PtpB is a low molecular weight protein-tyrosine phosphatase from Staphylococcus. The site covered by this helical, 63-residue minibinder consisted mostly of loops, with a few helical residues alongside.

Target sequence: MKIIFVCTGNTCRSPLAEGIARSKMPNIEFASRGIYAMDGHPISYNSQHIGLAEGLTIPSYSTKFAASDLSADLILTMSNSHKLTLCQMYNNTENVFTINEYVGTAGEVSDPFGGTIADYREIYNELNCLIDRLKNKILKQ

Starting binder: MLAEALAVYRSFTRAEQRQVRRLFERAFANYREHMESSGEEERRYLVDDFILAVFHLQDRLNN

The predicted pose of the binder on its target:
């Protein structure tokens, strides 16, 4: 089973989601991508810092979302805008959801780009809760 | 990617273009504070952070 988290640049939210999911579900393959990522761009310092502090294994560099990534079992976006953009860019996007809708919660994961370490800590806490819900849903399947 | 970002940027209002500048400056400052090297690598990251700032604002405006 392979699950891909998607945000704008793969430098802020989706690397943290990948690391959290990998730590909670080590037998599932996780990856992260950015719709507008430039391959090899370093992830944000704030995400690196939080990943280290929480003992996560996260990517050091961003990766652009490609058509081949649609072969994953599940694609979980951080926002409704990401989901809509993927559906407009590609055919066969039936496996694309926001993480919030997939686990049955309202809203979306706020964008911390250009924000403080405190903003990133809030995103970590939110993703941690959402991925607990994801774990419960996947393990019941 | 730069050409697409510039097209989006040009479609923004002046207020939105100022928001892009603030986002870009904050994001790049974080890299600059923690970068060990400069020069060509710095120029590339500067362009990348501008591109990201444009698309981050676009995503926020569409939500």
């Amino acid at each position: 089973m392979k699950i891909i988290f998607v945000c704008t640049g793969n430098t802020c939210r989706s690397p943290l989601a990948e690391g959290i999911a990998r730590s909670k579900m080590p037998n599932i393959e996780f990856a992260s991508r950015g719709i507008y990522a430039m391959d090899g761009h370093p992830i944000s310092y704030n995400s690196q810092h939080i990943g280290l502090a929480e003992g996560l294994t996260i990517p050091s560099y961003s990766t652009k979302f490609a058509a081949s990534d649609l072969s994953a079992d599940l694609i979980l976006t951080m926002s409704n805008s990401h989901k809509l953009t993927l559906c407009q860019m590609y055919n066969n996007t039936e496996n694309v959801f926001t993480i919030n809708e997939y686990v049955g919660t309202a809203g979306e994961v706020s964008d911390p780009f250009g924000g403080t370490i405190a903003d990133y800590r809030e995103i970590y806490n939110e993703l941690n809760c959402l991925i607990d819900r994801l774990k419960n849903k996947i393990l019941k399947q | 990617m730069l050409a697409e970002a510039l097209a989006v940027y040009r479609s923004f209002t002046r207020a939105e273009q100022r928001q892009v500048r603030r986002l870009f400056e904050r994001a790049f400052a974080n890299y600059r504070e923690h970068m060990e090297s400069s020069g060509e690598e710095e120029r590339r990251y500067l362009v990348d952070d501008f591109i990201l700032a444009v698309f981050h604002l676009q995503d926020r405006l569409n939500n």

The binder's third helix supplied most of the starting interface, meeting target T8, Y36, M38, H41, D111 and F113, among others. All structures and binding effects here came from computation rather than experiment. Each design made one replacement in the template, meaning the best binder up to that point.

## Design 1: F55L

F55L gave a predicted loss. In the third helix, leucine still touched target Y36 as phenylalanine had, while binder M1 lost contact with target K64. An aromatic ring probably suited the tyrosine better than a smaller aliphatic group did.

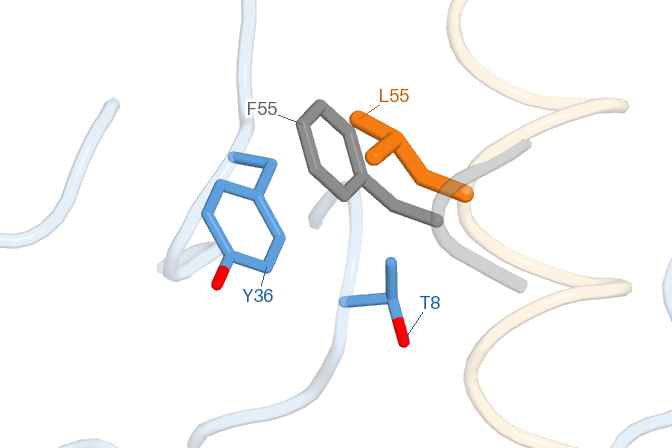
F55L beside target T8 and Y36, with the old side chain gray, the new one orange and target residues blue. Only one of the repeated predictions is pictured each time, with dashes for its possible hydrogen bonds; only those that persist from model to model count as bonds in the text.

## Design 2: D59F

D59F left the modelled interaction about as strong as before. This third-helix aspartate had hydrogen-bonded to target T8 and S81, whereas phenylalanine lay against both, plus Y36, H82 and T85. The added packing may only have offset the lost bonds, and the template kept D59.

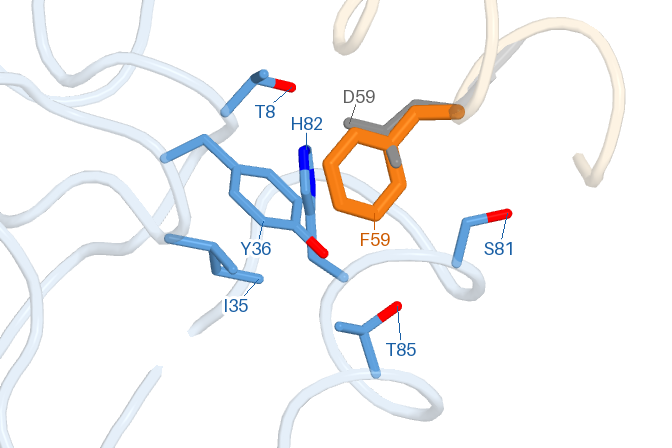
D59F among target T8, I35, Y36, S81, H82 and T85.

## Design 3: A27L

A27L, in the second helix, was inferior by the score. Both side chains touched target F113, so the extra bulk found no new partner. Space beside that ring may have been limited, though the contacts alone did not show why leucine fared worse.

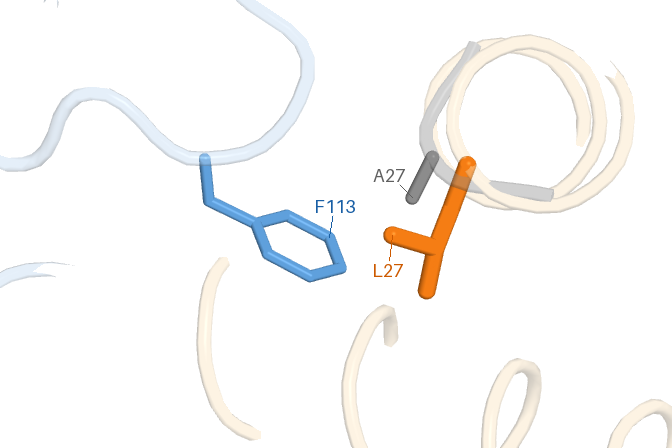
A27L next to target F113.

## Design 4: F55D

With F55D, the modelled interaction got much weaker. Aspartate remained against target Y36, but binder M1 lost its contacts with target Y36 and K64. A carboxylate offers little nonpolar surface and is costly to shield from water, which likely made it a poor substitute for the ring.

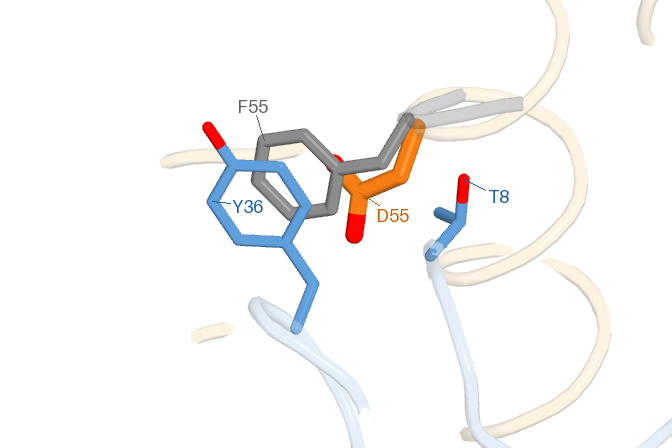
F55D with target T8 and Y36.

## Design 5: N63D

N63D made essentially no predicted difference and was not kept. The binder's terminal asparagine had hydrogen-bonded to target E108, and aspartate instead put a negative charge near that glutamate. A mobile chain end perhaps softened what would ordinarily be an unfavorable exchange.

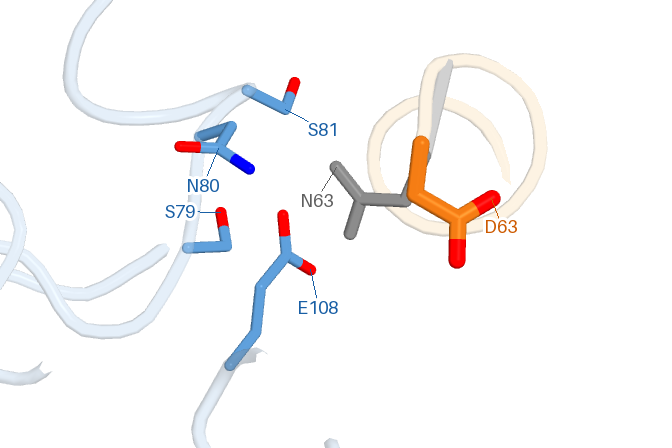
N63D near target S79, N80, S81 and E108.

## Design 6: L52F

A predicted loss followed L52F. From the third helix, leucine had bridged target M38 and F113, and phenylalanine also reached G9, T11 and H41. However, binder D49 lost its hydrogen bond to target H41, and binder A53 no longer touched target F113. The ring seemingly crowded its neighbors.

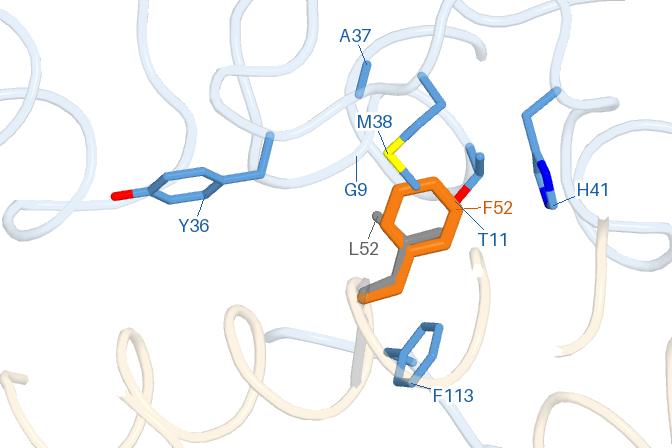
L52F amid target G9, T11, Y36, A37, M38, H41 and F113.

## Design 7: F55I

F55I weakened the modelled interaction. Isoleucine kept the contact with target Y36 and added T8, but packing disappeared between binder M1 and target K64, and between binder R60 and target D111. As with leucine, hydrophobic character alone apparently could not replace the flat ring.

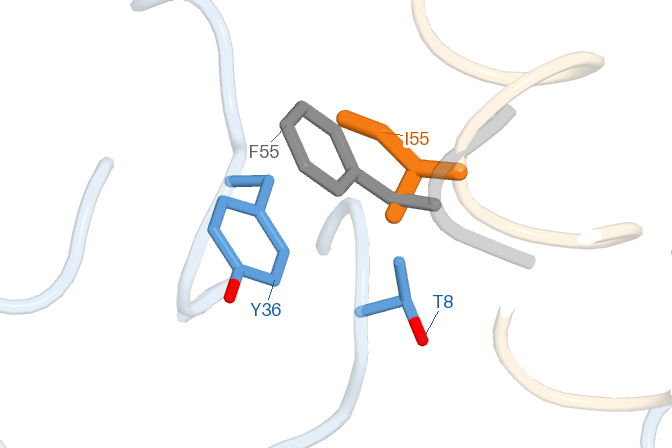
F55I alongside target T8 and Y36.

## Design 8: M35F

M35F was superior by the score and became the template. Methionine, in the loop between the binder's second and third helices, had made no lasting contact with the target. Phenylalanine settled against target Y45 and Q48, suggesting that a rigid ring engaged this helical patch better than a flexible chain.

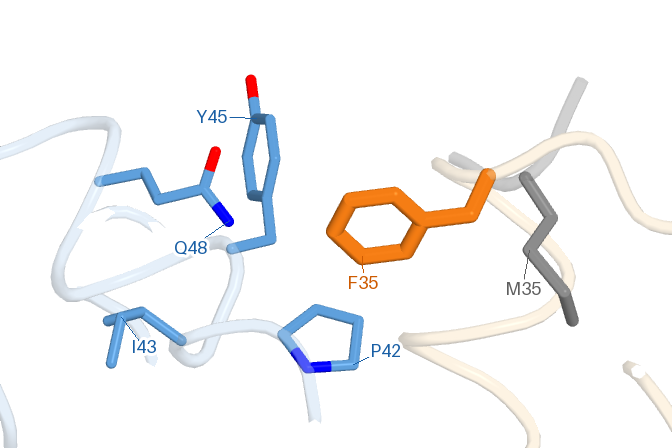
M35F facing target P42, I43, Y45 and Q48.

## Design 9: L52A

L52A produced a large predicted loss against the new template. Alanine still touched target F113 but no longer reached M38, probably leaving a gap within the interface. Together with L52F, this pointed to a space best filled by something of leucine's size.

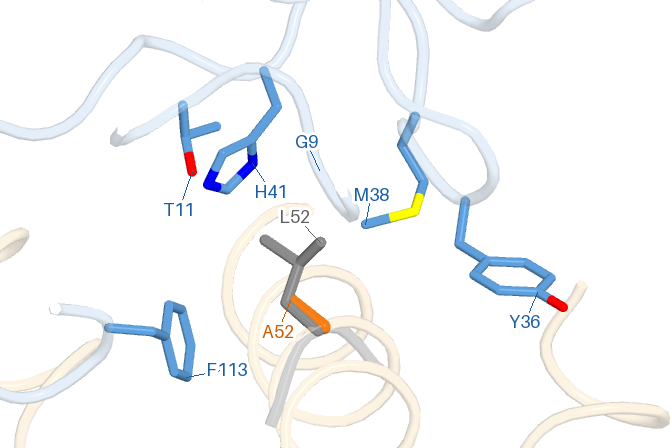
L52A amid target G9, T11, Y36, M38, H41 and F113.

## Design 10: D48E

The modelled interaction got stronger with D48E, which joined M35F in the template. Like aspartate, this third-helix glutamate touched target M38 and hydrogen-bonded to H41, although it no longer rested against the histidine. Binder L52 now did, and binder R44 gained a hydrogen bond to the backbone of target D39. The extra methylene may have preserved the H41 bond while letting nearby residues fit better.

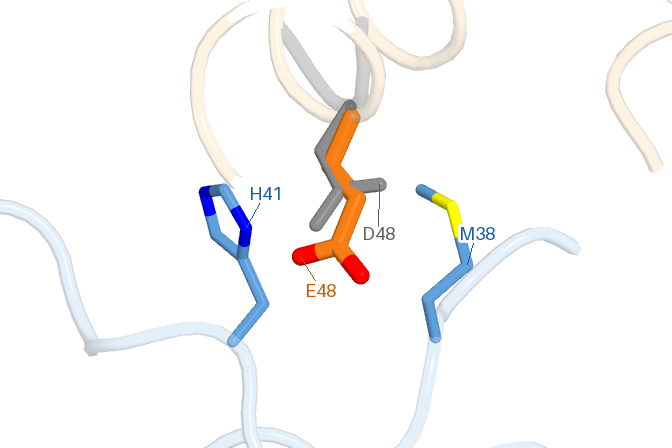
D48E beside target M38 and H41.

## Design 11: R21E

R21E was level with the template by the score and was not adopted. Neither side chain at this second-helix position engaged the target consistently, which probably explained why even a charge reversal mattered so little.

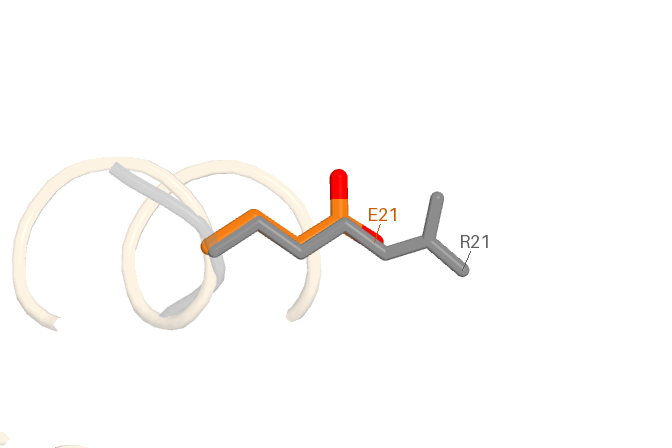
R21E, with no target residue near enough to be drawn.

## Design 12: F55V

By the score, F55V was inferior. Valine touched target T8 as well as Y36, but binder M1 parted from target K64. Hydrogen bonds from binder R44 and N63 to target D39 and E108, respectively, also vanished. Removing the ring may have shifted how the whole helix sat.

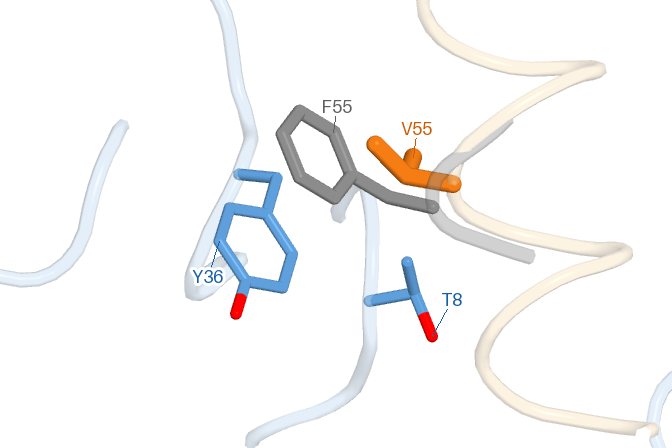
F55V near target T8 and Y36.

## Design 13: Y45L

Y45L, in the binder's third helix, brought neither a predicted gain nor a loss, so tyrosine stayed. Leucine preserved the packing against target H41 and P42, though binder R44 lost its bond to target D39. An aromatic ring seemed dispensable here.

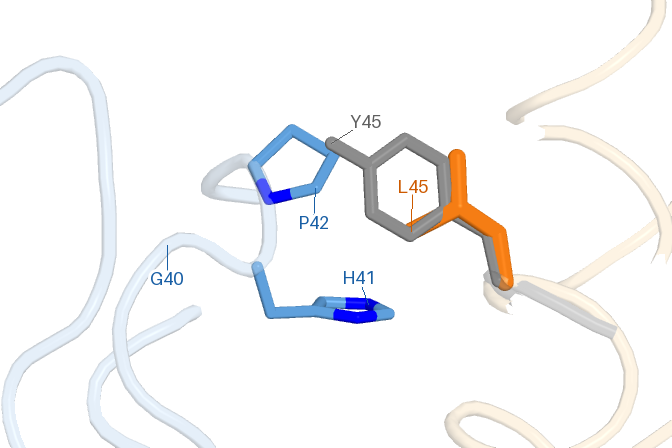
Binder Y45L with target G40, H41 and P42.

## Design 14: F35Y

F35Y hardly changed the strength of the modelled interaction. Tyrosine stayed against target Y45 and traded the Q48 contact for a hydrogen bond to the backbone of target I43. The shared ring was probably the useful feature, and the template retained F35.

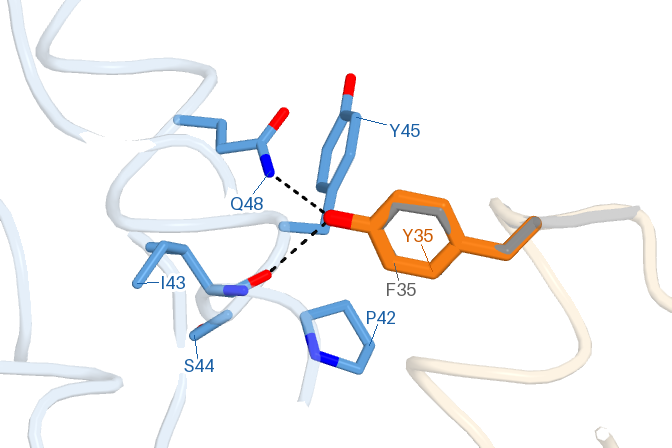
F35Y beside target P42, I43, S44, Y45 and Q48.

## Design 15: D49Y

D49Y delivered a predicted gain and was carried forward with M35F/D48E. This third-helix aspartate had hydrogen-bonded to target H41, whereas tyrosine rested against both H41 and F113. Bridging rings from two target loops was apparently worth more than the polar bond it replaced.

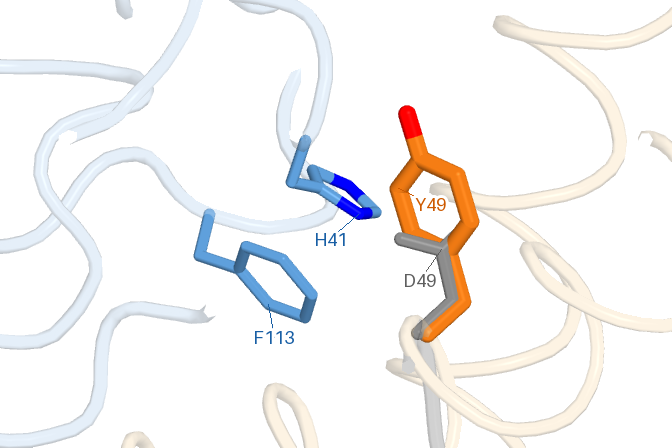
D49Y with target H41 and F113.

## Design 16: L23M

L23M roughly tied with the updated template by the score, and leucine remained. Both residues reached from the second helix to target F113, suggesting that this contact accepted either hydrophobic side chain.

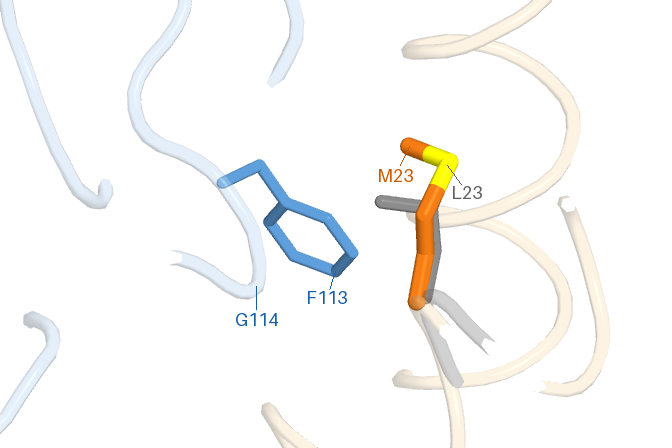
L23M next to target F113 and G114.

## Design 17: E48L

E48L made the modelled interaction weaker. Leucine touched target M38 and H41 but could not form glutamate's hydrogen bond to the histidine. Binder M1 and I51 also lost target M38, and binder R44 lost target D39. New contacts, including a hydrogen bond from binder E4 to target Y36, evidently did not compensate. Position 48 seemed to need both reach and a polar tip.

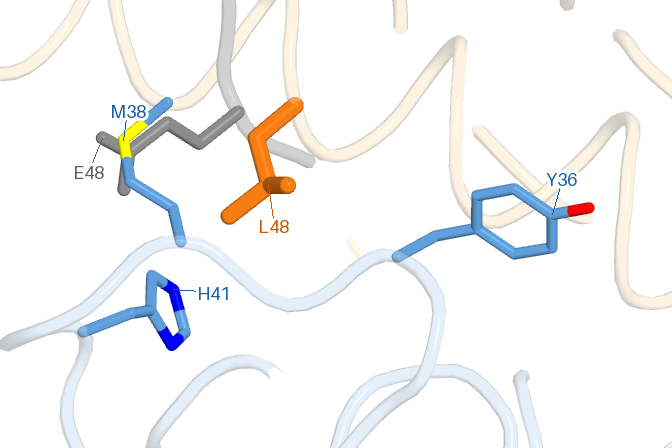
E48L near target Y36, M38 and H41.

## Design 18: Y45L

Y45L, now made in the template carrying Y49, again left the predicted strength about unchanged and was not kept. Leucine held on to target P42 but this time lost H41, and the bond from binder R44 to target D39 disappeared again. Neither lost interaction appeared essential.

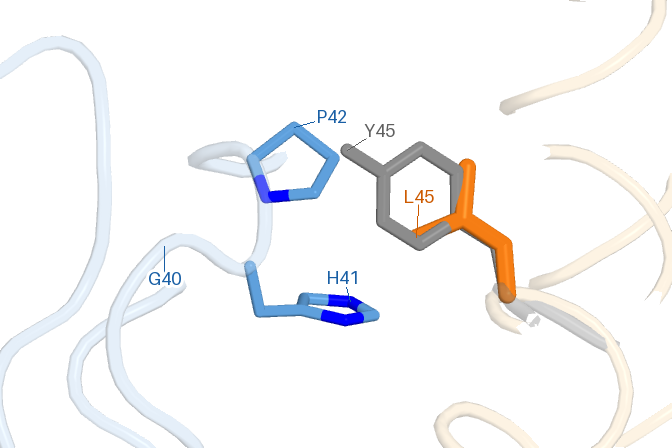
Binder Y45L alongside target G40, H41 and P42.

## What the predictions favored

The best design was M35F/D48E/D49Y, a large predicted gain over the starting binder, with a confidently modelled interface.

Final binder: MLAEALAVYRSFTRAEQRQVRRLFERAFANYREHFESSGEEERRYLVEYFILAVFHLQDRLNN

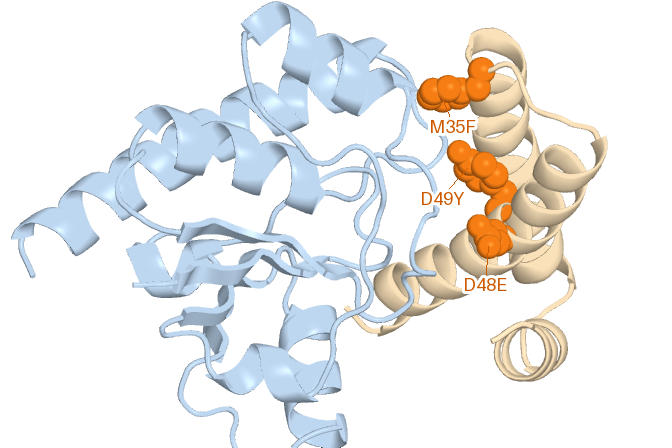
The final complex, with the target pale blue, the binder pale orange and the M35F/D48E/D49Y side chains as orange spheres.

The predictions favored a well-fitted nonpolar center on the binder's third helix: leucine at 52 between target M38 and F113, phenylalanine at 55 against target Y36, and tyrosine at 49 spanning target H41 and F113. Around it, they preferred glutamate at 48 for its hydrogen bond to target H41, and phenylalanine or tyrosine at 35 against target Y45. Binder H56 and R60 hydrogen-bonded to target D111 in both the starting and final models, with R60 adding a salt bridge, but neither was ever replaced.

Binder positions 21, 23, 45, 59 and 63 tolerated the replacements tried without improving. The changes to avoid were leucine at 27 or 48, a bulky ring at 52 and aliphatic residues at 55. The largest predicted losses came from cutting position 52 back to alanine and putting aspartate at 55.